# Fitting an antibody to an arginine-rich helix

An arginine juts from a helix of the target, a DUF721 domain-containing protein, and meets both chains of the binder, an antibody Fv. All structures and binding effects described here come from a structure prediction model, not from laboratory tests.

Target sequence: MRRMTPAKRYSRRRLERFVAEIVSLAKDLCPEAEIRVKIPGYEELDAWVEVVVADEMVEEVSDRLHERTSQIFDEENYWIGVHVVERSLRQKPKEQSE

Starting design: VH: EVQLVQSGAEVKKPGESLKISCKGSGYSFADYFTSWVRQMPGKGLEWMGFILPEFGLINYAPSFQGQVTISADKSISTAYLQWSSLKASDTAMYYCARDEDTEEANYLDSWGQGTLVTVSS VL: DIQMTQSPSSLSASVGDRVTITCRASQSINNELAWYQQKPGKAPKLLIYAASKLQSGVPSRFSGSGSGTDFTLTISSLQPEDFATYYCQQQEYDPFTFGQGTKVEIK

The two are predicted to dock like this:
């Protein structure tokens, strides 16, 4: 496991700015995207962003979001994890009581 | 040159609505936080909230949540502060300021001239 | 909310005096402190950011120091144009609170 680099001040406001950017990009690409955010993220991540999109949009949205989160990590050292999920895998049949 | 120019003074009655503006120029307006600051007569400065227009990020100080609306129009580089129903206690000077958010620090580096809002019966 | 307490609330001093204003945060804000000057009827003006960094165009007689909870603004030789109210502000934690202000009057 790579050692964390203590290079820059940590700011919750700056993290939120970057998370808002990722959410905005997802919505620009797929206006119907369903998004969930967790701060802090899982494990060593500063944030976790789950994006549910139409199945045909998954590859494009994933590629674009990961490109940007990689830049954010390289330039600012914030670890934002992104998980793009197919809507068909996410949706469950409505629960029926009987 | 960085400038923030605010709309003119307002005289209103309780219960009326109001929307005041802050136009930024000389910088990439949508890429910067814009904060609103209240100063009641003879009192100090109070941070009300900010907006980052590029990504639609808005935060309010708890005491102003639900009391005002902060918004922006990126196409005309303008931020807004809005009341749906003014109270006499809203009488104050309202400033907008460019709110720098750098790797090193945050600070209000350029201020508008202020908009005086007077609410009286 | 973080309380920012300035001392003194007001002071009178002569041109040429060394003036010191303090600002105390109710909890550590690291170096996320700015100082502003406000003259009557005017918008505030940024003097110092990151506790100690001088904003461009601000005279070098202004300086800031401190970190954590205790911060100081110093005017090394007070000038007539320094008659104003001075505010500190923290931006480490939302909401970004100001101190109550220190009014500096010239004798």
């Amino acid at each position: 496991m790579r050692r964390m680099t203590p290079a820059k001040r940590y700011s919750r406001r700056r993290l939120e700015r970057f998370v808002a950017e990722i959410v905005s990009l997802a919505k620009d690409l797929c206006p119907e995207a369903e998004i969930r955010v967790k701060i802090p993220g899982y494990e060593e991540l500063d944030a976790w962003v789950e994006v549910v999109v139409a199945d045909e949009m998954v590859e494009e949205v994933s590629d674009r979001l990961h490109e940007r989160t990689s830049q954010i990590f390289d330039e600012e050292n914030y670890w934002i994890g992104v998980h793009v999920v197919e809507r068909s895998l996410r949706q469950k049949p409505k629960e029926q009581s009987e | 040159e960085v400038q923030l120019v605010q709309s003119g003074a307002e005289v209103k009655k309780p219960g009326e609505s109001l929307k005041i503006s802050c136009k930024g120029s000389g910088y990439s307006f949508a890429d910067y936080f814009t904060s609103w600051v209240r100063q009641m007569p003879g009192k100090g400065l109070e941070w009300m909230g900010f907006i980052l227009p590029e990504f639609g990020l808005i935060n309010y100080a708890p005491s102003f949540q639900g009391q005002v609306t902060i918004s922006a129009d990126k196409s005309i580089s303008t931020a807004y502060l809005q009341w749906s129903s003014l109270k006499a206690s809203d009488t104050a000077m309202y400033y907008c300021a460019r709110d720098e958010d750098t790797e090193e620090a945050n600070y209000l580096d350029s201020w508008g001239q202020g908009t005086l809002v007077t609410v009286s019966s | 909310d973080i309380q920012m307490t300035q001392s003194p609330s007001s002071l009178s001093a002569s041109v040429g005096d060394r003036v010191t204003i303090t600002c105390r945060a109710s909890q550590s804000i690291n170096n996320e402190l700015a100082w502003y000057q406000q003259k009557p009827g005017k918008a505030p003006k940024l003097l110092i950011y990151a506790a100690s960094k001088l904003q461009s165009g601000v005279p070098s007689r202004f300086s800031g120091s401190g970190s954590g909870t205790d911060f100081t603004l110093t005017i090394s030789s007070l000038q007539p144009e320094d008659f104003a109210t001075y505010y500190c502000q923290q931006q480490e934690y939302d909401p970004f609170t100001f101190g109550q202000g220190t009014k500096v009057e010239i004798k």

Numbering runs sequentially along each chain shown. Binder residues are marked heavy-chain or light-chain, and all others belong to the target.

That arginine is R13. At the start it forms a salt bridge with heavy-chain D99, hydrogen-bonds to light-chain Q91, and lies against heavy-chain F33, F50 and N106 and light-chain F96. CDR-H2 covers the helix from R17 to S24, while CDR-H3 meets the loop carrying K8 and R9. Each variant is made from, and compared with, the best design so far, called the incumbent.

## Around the central arginine

Does predicted binding go up, go down or stay flat after heavy-chain F33->M? Down, by a wide margin. This CDR-H1 phenylalanine rests against R13, and with methionine the antibody cannot be placed reliably. An aromatic ring offers arginine a flat, electron-rich face, which a flexible chain probably cannot replace.

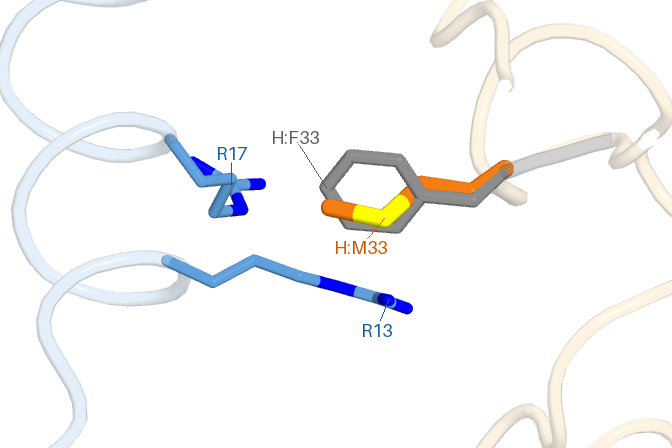
Heavy-chain F33->M is overlaid on the earlier pose, with the old side chain gray, the new one orange, and target R13 and R17 blue. Throughout, dashed lines are the polar contacts of just the one model drawn; the text counts only contacts that most of the models share.

Would you say heavy-chain E100->M raises predicted binding? It does, and this variant becomes the incumbent. Both residues only graze R13 from this CDR-H3 position, so the contacts do not explain the gain.

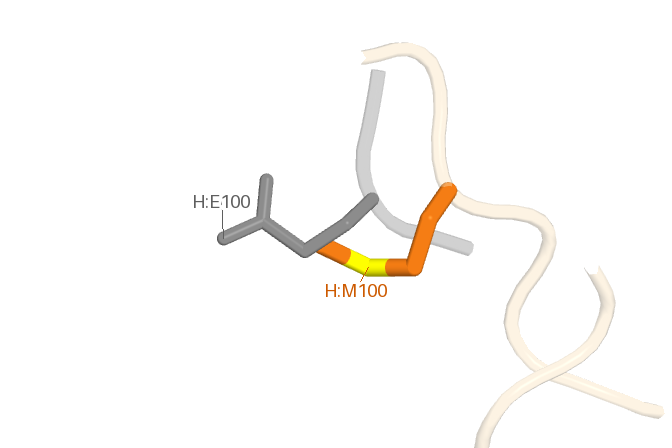
Heavy-chain E100->M is shown with no target residue near enough to draw.

## The helix face and the neighbouring loop

Is it true that heavy-chain F55->D with E104->I weakens modelled binding? True, and severely. In the incumbent, heavy-chain F55 lies across R17, A20, E21 and S24, and heavy-chain E104 makes a backbone hydrogen bond with R9. The variant has no dependable pose. Aspartate would cover less of the helix and might repel E21, but this pair cannot tell us which mutation is responsible.

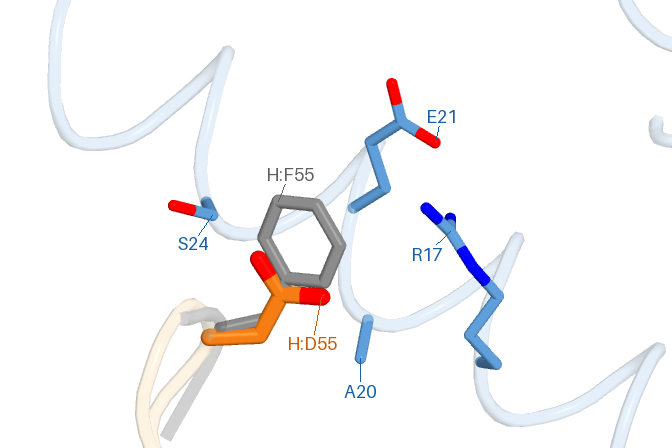
Heavy-chain F55->D is overlaid on the earlier pose beside target R17, A20, E21 and S24.

After heavy-chain T102->Q, is computed binding up, down or flat? Far down. The CDR-H3 threonine has a backbone hydrogen bond with R9, whereas glutamine finds no lasting contact. The pose shifts, and R9 also loses its backbone bonds with heavy-chain E103 and E104 and its salt bridge with light-chain E32. The short, branched threonine may hold the loop in the shape this network needs.

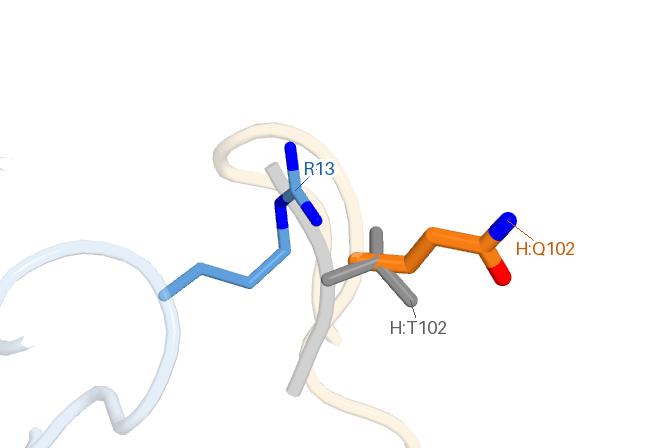
Heavy-chain T102->Q appears near target R13, with the old binder overlaid on the new pose.

Does heavy-chain F50->W with N59->T raise expected binding? It doesn't; it lowers it sharply. In the incumbent's CDR-H2, the phenylalanine sits against R13 and the asparagine hydrogen-bonds to E16. The variant's placement is uncertain. Tryptophan may crowd the arginine, or threonine may fall short of E16, and the two effects cannot be separated.

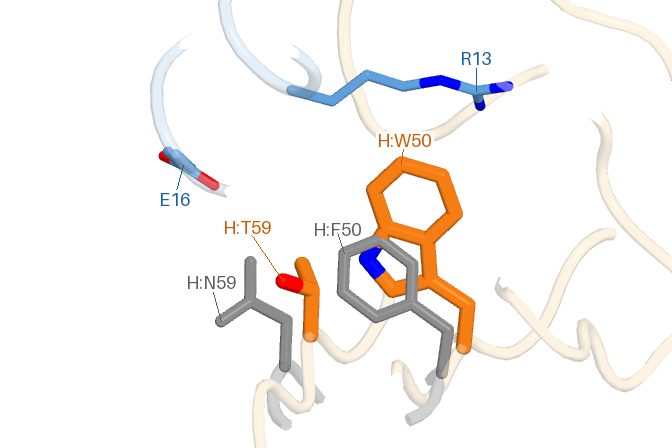
Heavy-chain F50->W and N59->T are shown with target R13 and E16.

True or false: heavy-chain A105->P makes a weaker predicted binder? True, a much weaker one. The alanine only brushes R9, yet proline leaves no trustworthy pose. Proline restricts backbone angles and lacks an amide hydrogen, so it may distort CDR-H3 where it meets the target's loop.

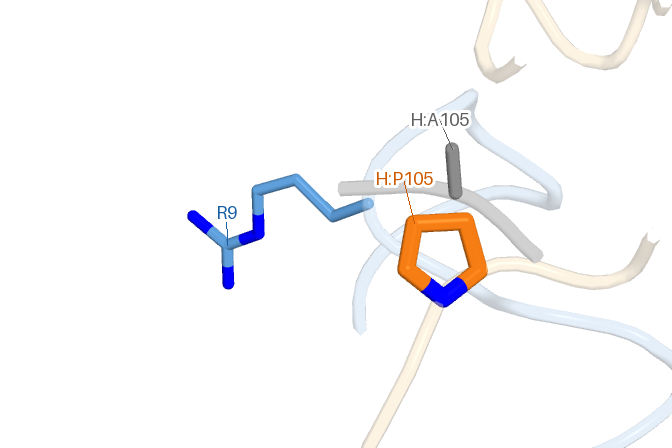
Heavy-chain A105->P is shown beside target R9.

Which way does modelled binding move, if at all, after heavy-chain F55->L with N59->S? Steeply down. The ring spanning R17 to S24 and the asparagine bonded to E16 both give way to smaller side chains, and no convincing complex emerges. Keeping one hydrophobic and the other polar is not enough, perhaps because reach and shape matter at one or both sites.

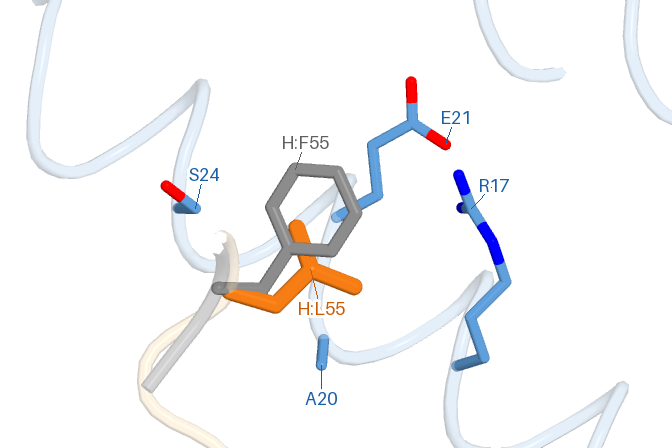
Heavy-chain F55->L is superimposed on the earlier pose with target R17, A20, E21 and S24.

Will heavy-chain F55->D with N106->A raise predicted binding? No, it falls a long way. The phenylalanine covers the helix, and the CDR-H3 asparagine leans on R13. Without them the binding arrangement is unresolved. Both variants carrying this aspartate fare badly, which casts suspicion on it, although neither tests it alone.

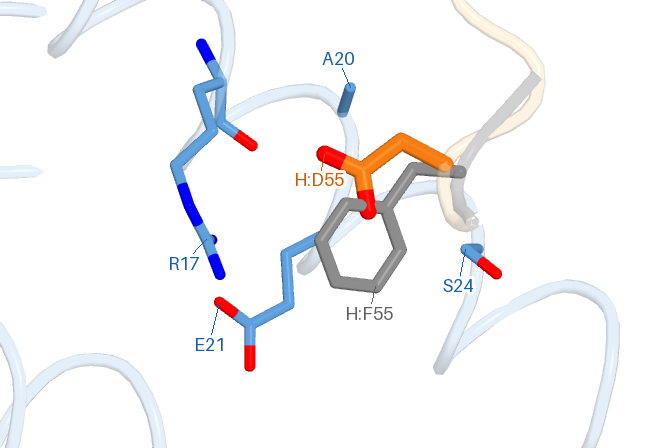
Heavy-chain F55->D is set onto the earlier pose next to target R17, A20, E21 and S24.

## Where the light chain joins the site

Is it true that heavy-chain F55->L with light-chain F96->T weakens computed binding? Yes, it does. The antibody adopts a different pose, in which leucine meets Y10, R12 and I39 instead of the stretch from R17 to S24, and threonine meets R9 instead of R13. The two rings may together help set the antibody's orientation.

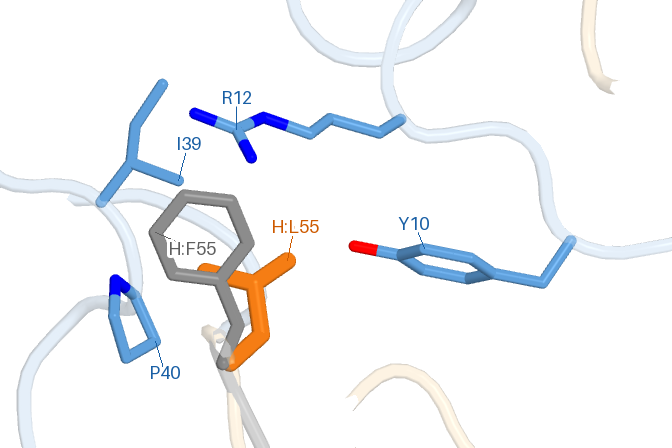
Heavy-chain F55->L appears with target Y10, R12, I39 and P40, the old binder overlaid on the new pose.

Up, down or flat: where does light-chain F96->Y take predicted binding? Up, and the mutation joins heavy-chain M100 in the incumbent. Tyrosine keeps the aromatic ring in CDR-L3 and adds a hydroxyl. It touches R13 more lightly than phenylalanine does, however, and heavy-chain L57 loses its contact with E16, so the contacts leave this improvement unexplained.

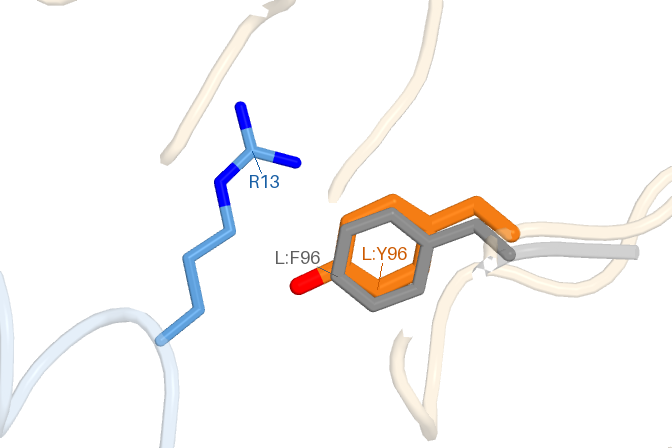
Light-chain F96->Y is shown beside target R13.

## The heavy-chain loops along the helix

Does heavy-chain D101->F raise modelled binding? No, it lowers it greatly. In the incumbent, this CDR-H3 aspartate lies against R13 and holds R14 through a salt bridge and a backbone hydrogen bond. Phenylalanine yields no reliable placement. The likely cost is a lost negative charge between two arginines, with added bulk besides.

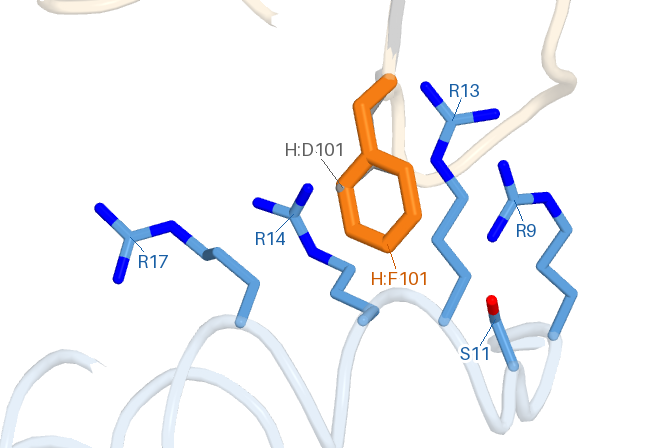
Heavy-chain D101->F is overlaid on the earlier pose among target R9, S11, R13, R14 and R17.

True or false: heavy-chain F55->H weakens expected binding? True. Phenylalanine covers A20, E21 and S24 in the incumbent. Histidine keeps A20 and E21 but loses S24, while heavy-chain L57 regains E16. This single mutation suggests that a smaller, more polar ring suits the helix face less well.

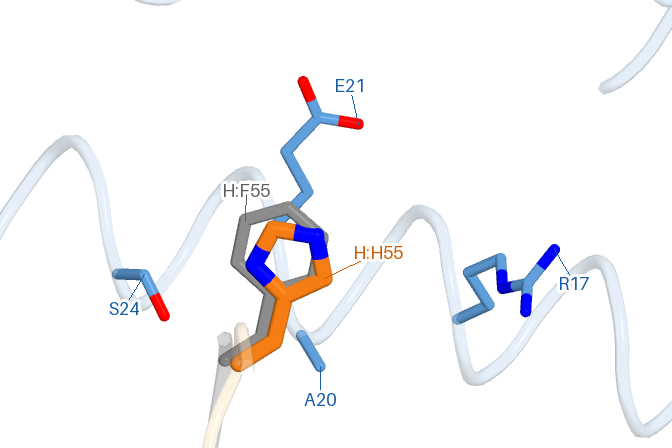
Heavy-chain F55->H is shown with target R17, A20, E21 and S24.

Does predicted binding rise, fall or hold after heavy-chain D99->W? It falls heavily. The aspartate grips R13 with a salt bridge and a backbone hydrogen bond, and the tryptophan variant cannot be positioned with confidence. Either lost charge or crowding could account for this.

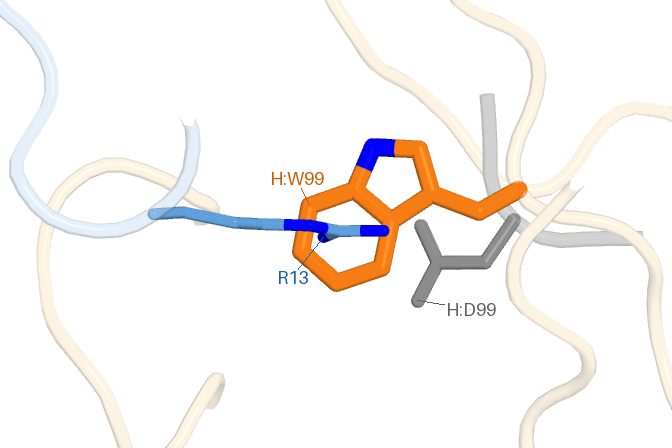
Heavy-chain D99->W is superimposed on the earlier pose beside target R13.

Would heavy-chain D99->L raise computed binding? No, this too lowers it greatly. Leucine still rests against R13 but makes neither the salt bridge nor the backbone bond. Heavy-chain L57 gains contact with E16 and heavy-chain N106 gains a hydrogen bond to R13, without making up the loss. Since two uncharged residues of different sizes both fare badly, the missing charge is the likelier cause.

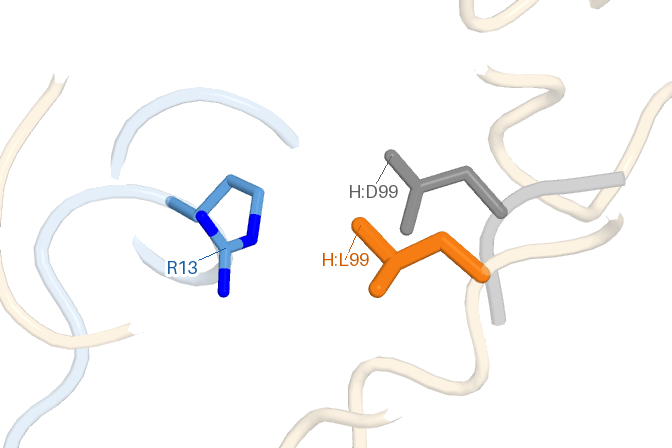
Heavy-chain D99->L is shown with target R13.

## The CDR3 loops beside R9 and R13

Is it true that heavy-chain E104->I with light-chain E92->M weakens predicted binding? False: it strengthens it, and both mutations enter the incumbent. Isoleucine only skims R9, where the glutamate makes a backbone hydrogen bond, and neither residue at light-chain position 92 keeps a steady hold on the target. The contacts do not explain the gain, and neither mutation can claim it alone. The result does show that this isoleucine can be tolerated, which adds to the suspicion on its earlier partner, heavy-chain F55->D.

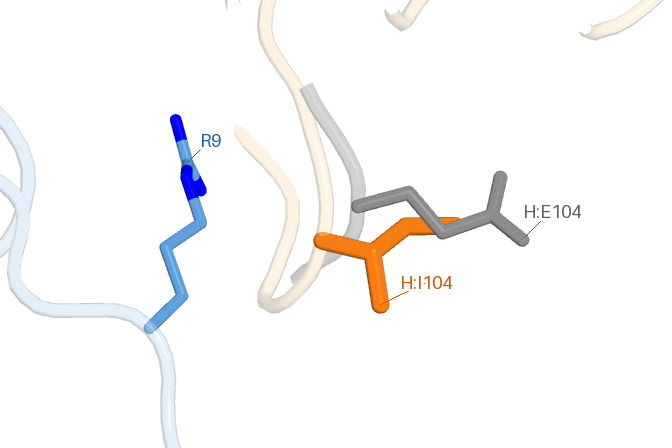
Heavy-chain E104->I is shown beside target R9.

Is modelled binding up, down or flat after heavy-chain M100->E? Down, so methionine stays. Either residue makes only glancing contact with R13. Elsewhere, heavy-chain L57 gains contact with R17 and heavy-chain D99 gains a backbone bond with R13, while heavy-chain E103 stops resting against E76. These mixed changes offer no clear cause, but the preference for methionine now holds in two backgrounds.

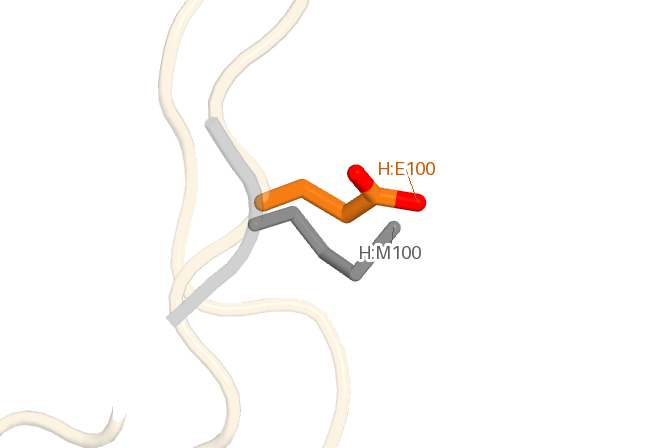
Heavy-chain M100->E is shown with no target residue within drawing range.

Does heavy-chain N106->Y raise predicted binding? It doesn't; it lowers it drastically. Asparagine hydrogen-bonds to R9 and lies against R13. Tyrosine presses against R9, S11 and R13 and hydrogen-bonds to S11 and the backbone of R14, but heavy-chain D101 loses its salt bridge with R13. The large ring may win its new contacts at the expense of a more valuable charge pair.

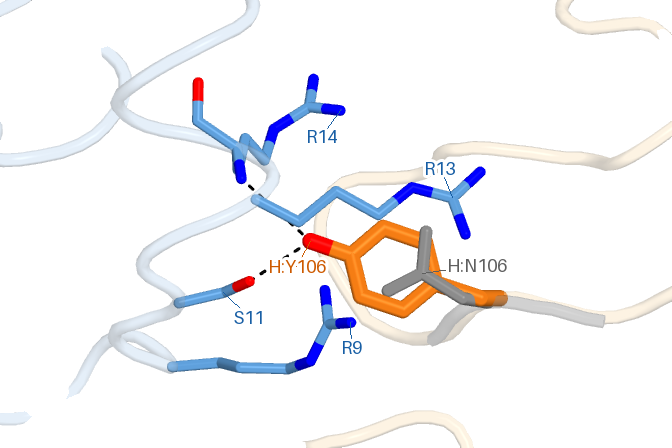
Heavy-chain N106->Y is shown among target R9, S11, R13 and R14.

## The whole interface

The best design overall carries heavy-chain E100->M and E104->I and light-chain E92->M and F96->Y. It is predicted to bind far better than the starting design, and its interface is modelled with confidence.

Final design: VH: EVQLVQSGAEVKKPGESLKISCKGSGYSFADYFTSWVRQMPGKGLEWMGFILPEFGLINYAPSFQGQVTISADKSISTAYLQWSSLKASDTAMYYCARDMDTEIANYLDSWGQGTLVTVSS VL: DIQMTQSPSSLSASVGDRVTITCRASQSINNELAWYQQKPGKAPKLLIYAASKLQSGVPSRFSGSGSGTDFTLTISSLQPEDFATYYCQQQMYDPYTFGQGTKVEIK

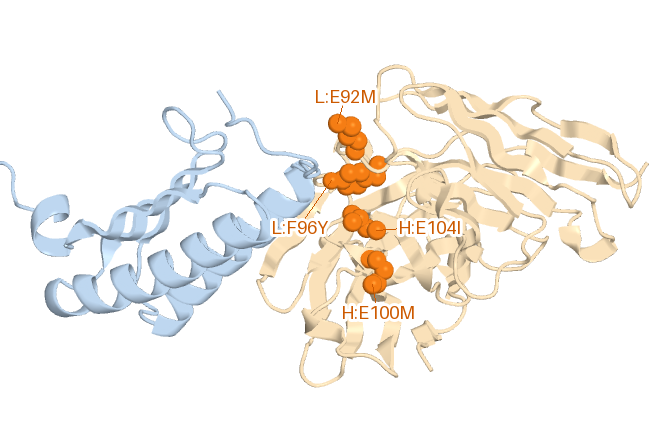
The final complex shows the target in pale blue and the binder in pale orange, with side chains that differ from the start as orange spheres.

What does this target want from a binder? The predictions favor acidic side chains matched to its basic ones: heavy-chain D99 with R13, heavy-chain D101 with R13 and R14, heavy-chain E103 with K8, and light-chain E32 with R9, though the last two are untested by mutation. They favor aromatic rings around R13, from heavy-chain F33 and F50 and light-chain Y96, and phenylalanine at heavy-chain position 55 to cover A20, E21 and S24. Beside R9, they favor compact residues, as in heavy-chain T102, A105 and N106.

Negative charge is not needed everywhere. Hydrophobic residues are favored over glutamates that form no salt bridge with the target, at heavy-chain position 100 and, as a pair, at heavy-chain 104 and light-chain 92. The changes to avoid, on these predictions, are removing the aspartates paired with R13 and R14, giving up the rings that meet the helix, and putting proline or larger side chains at the compact positions of CDR-H3.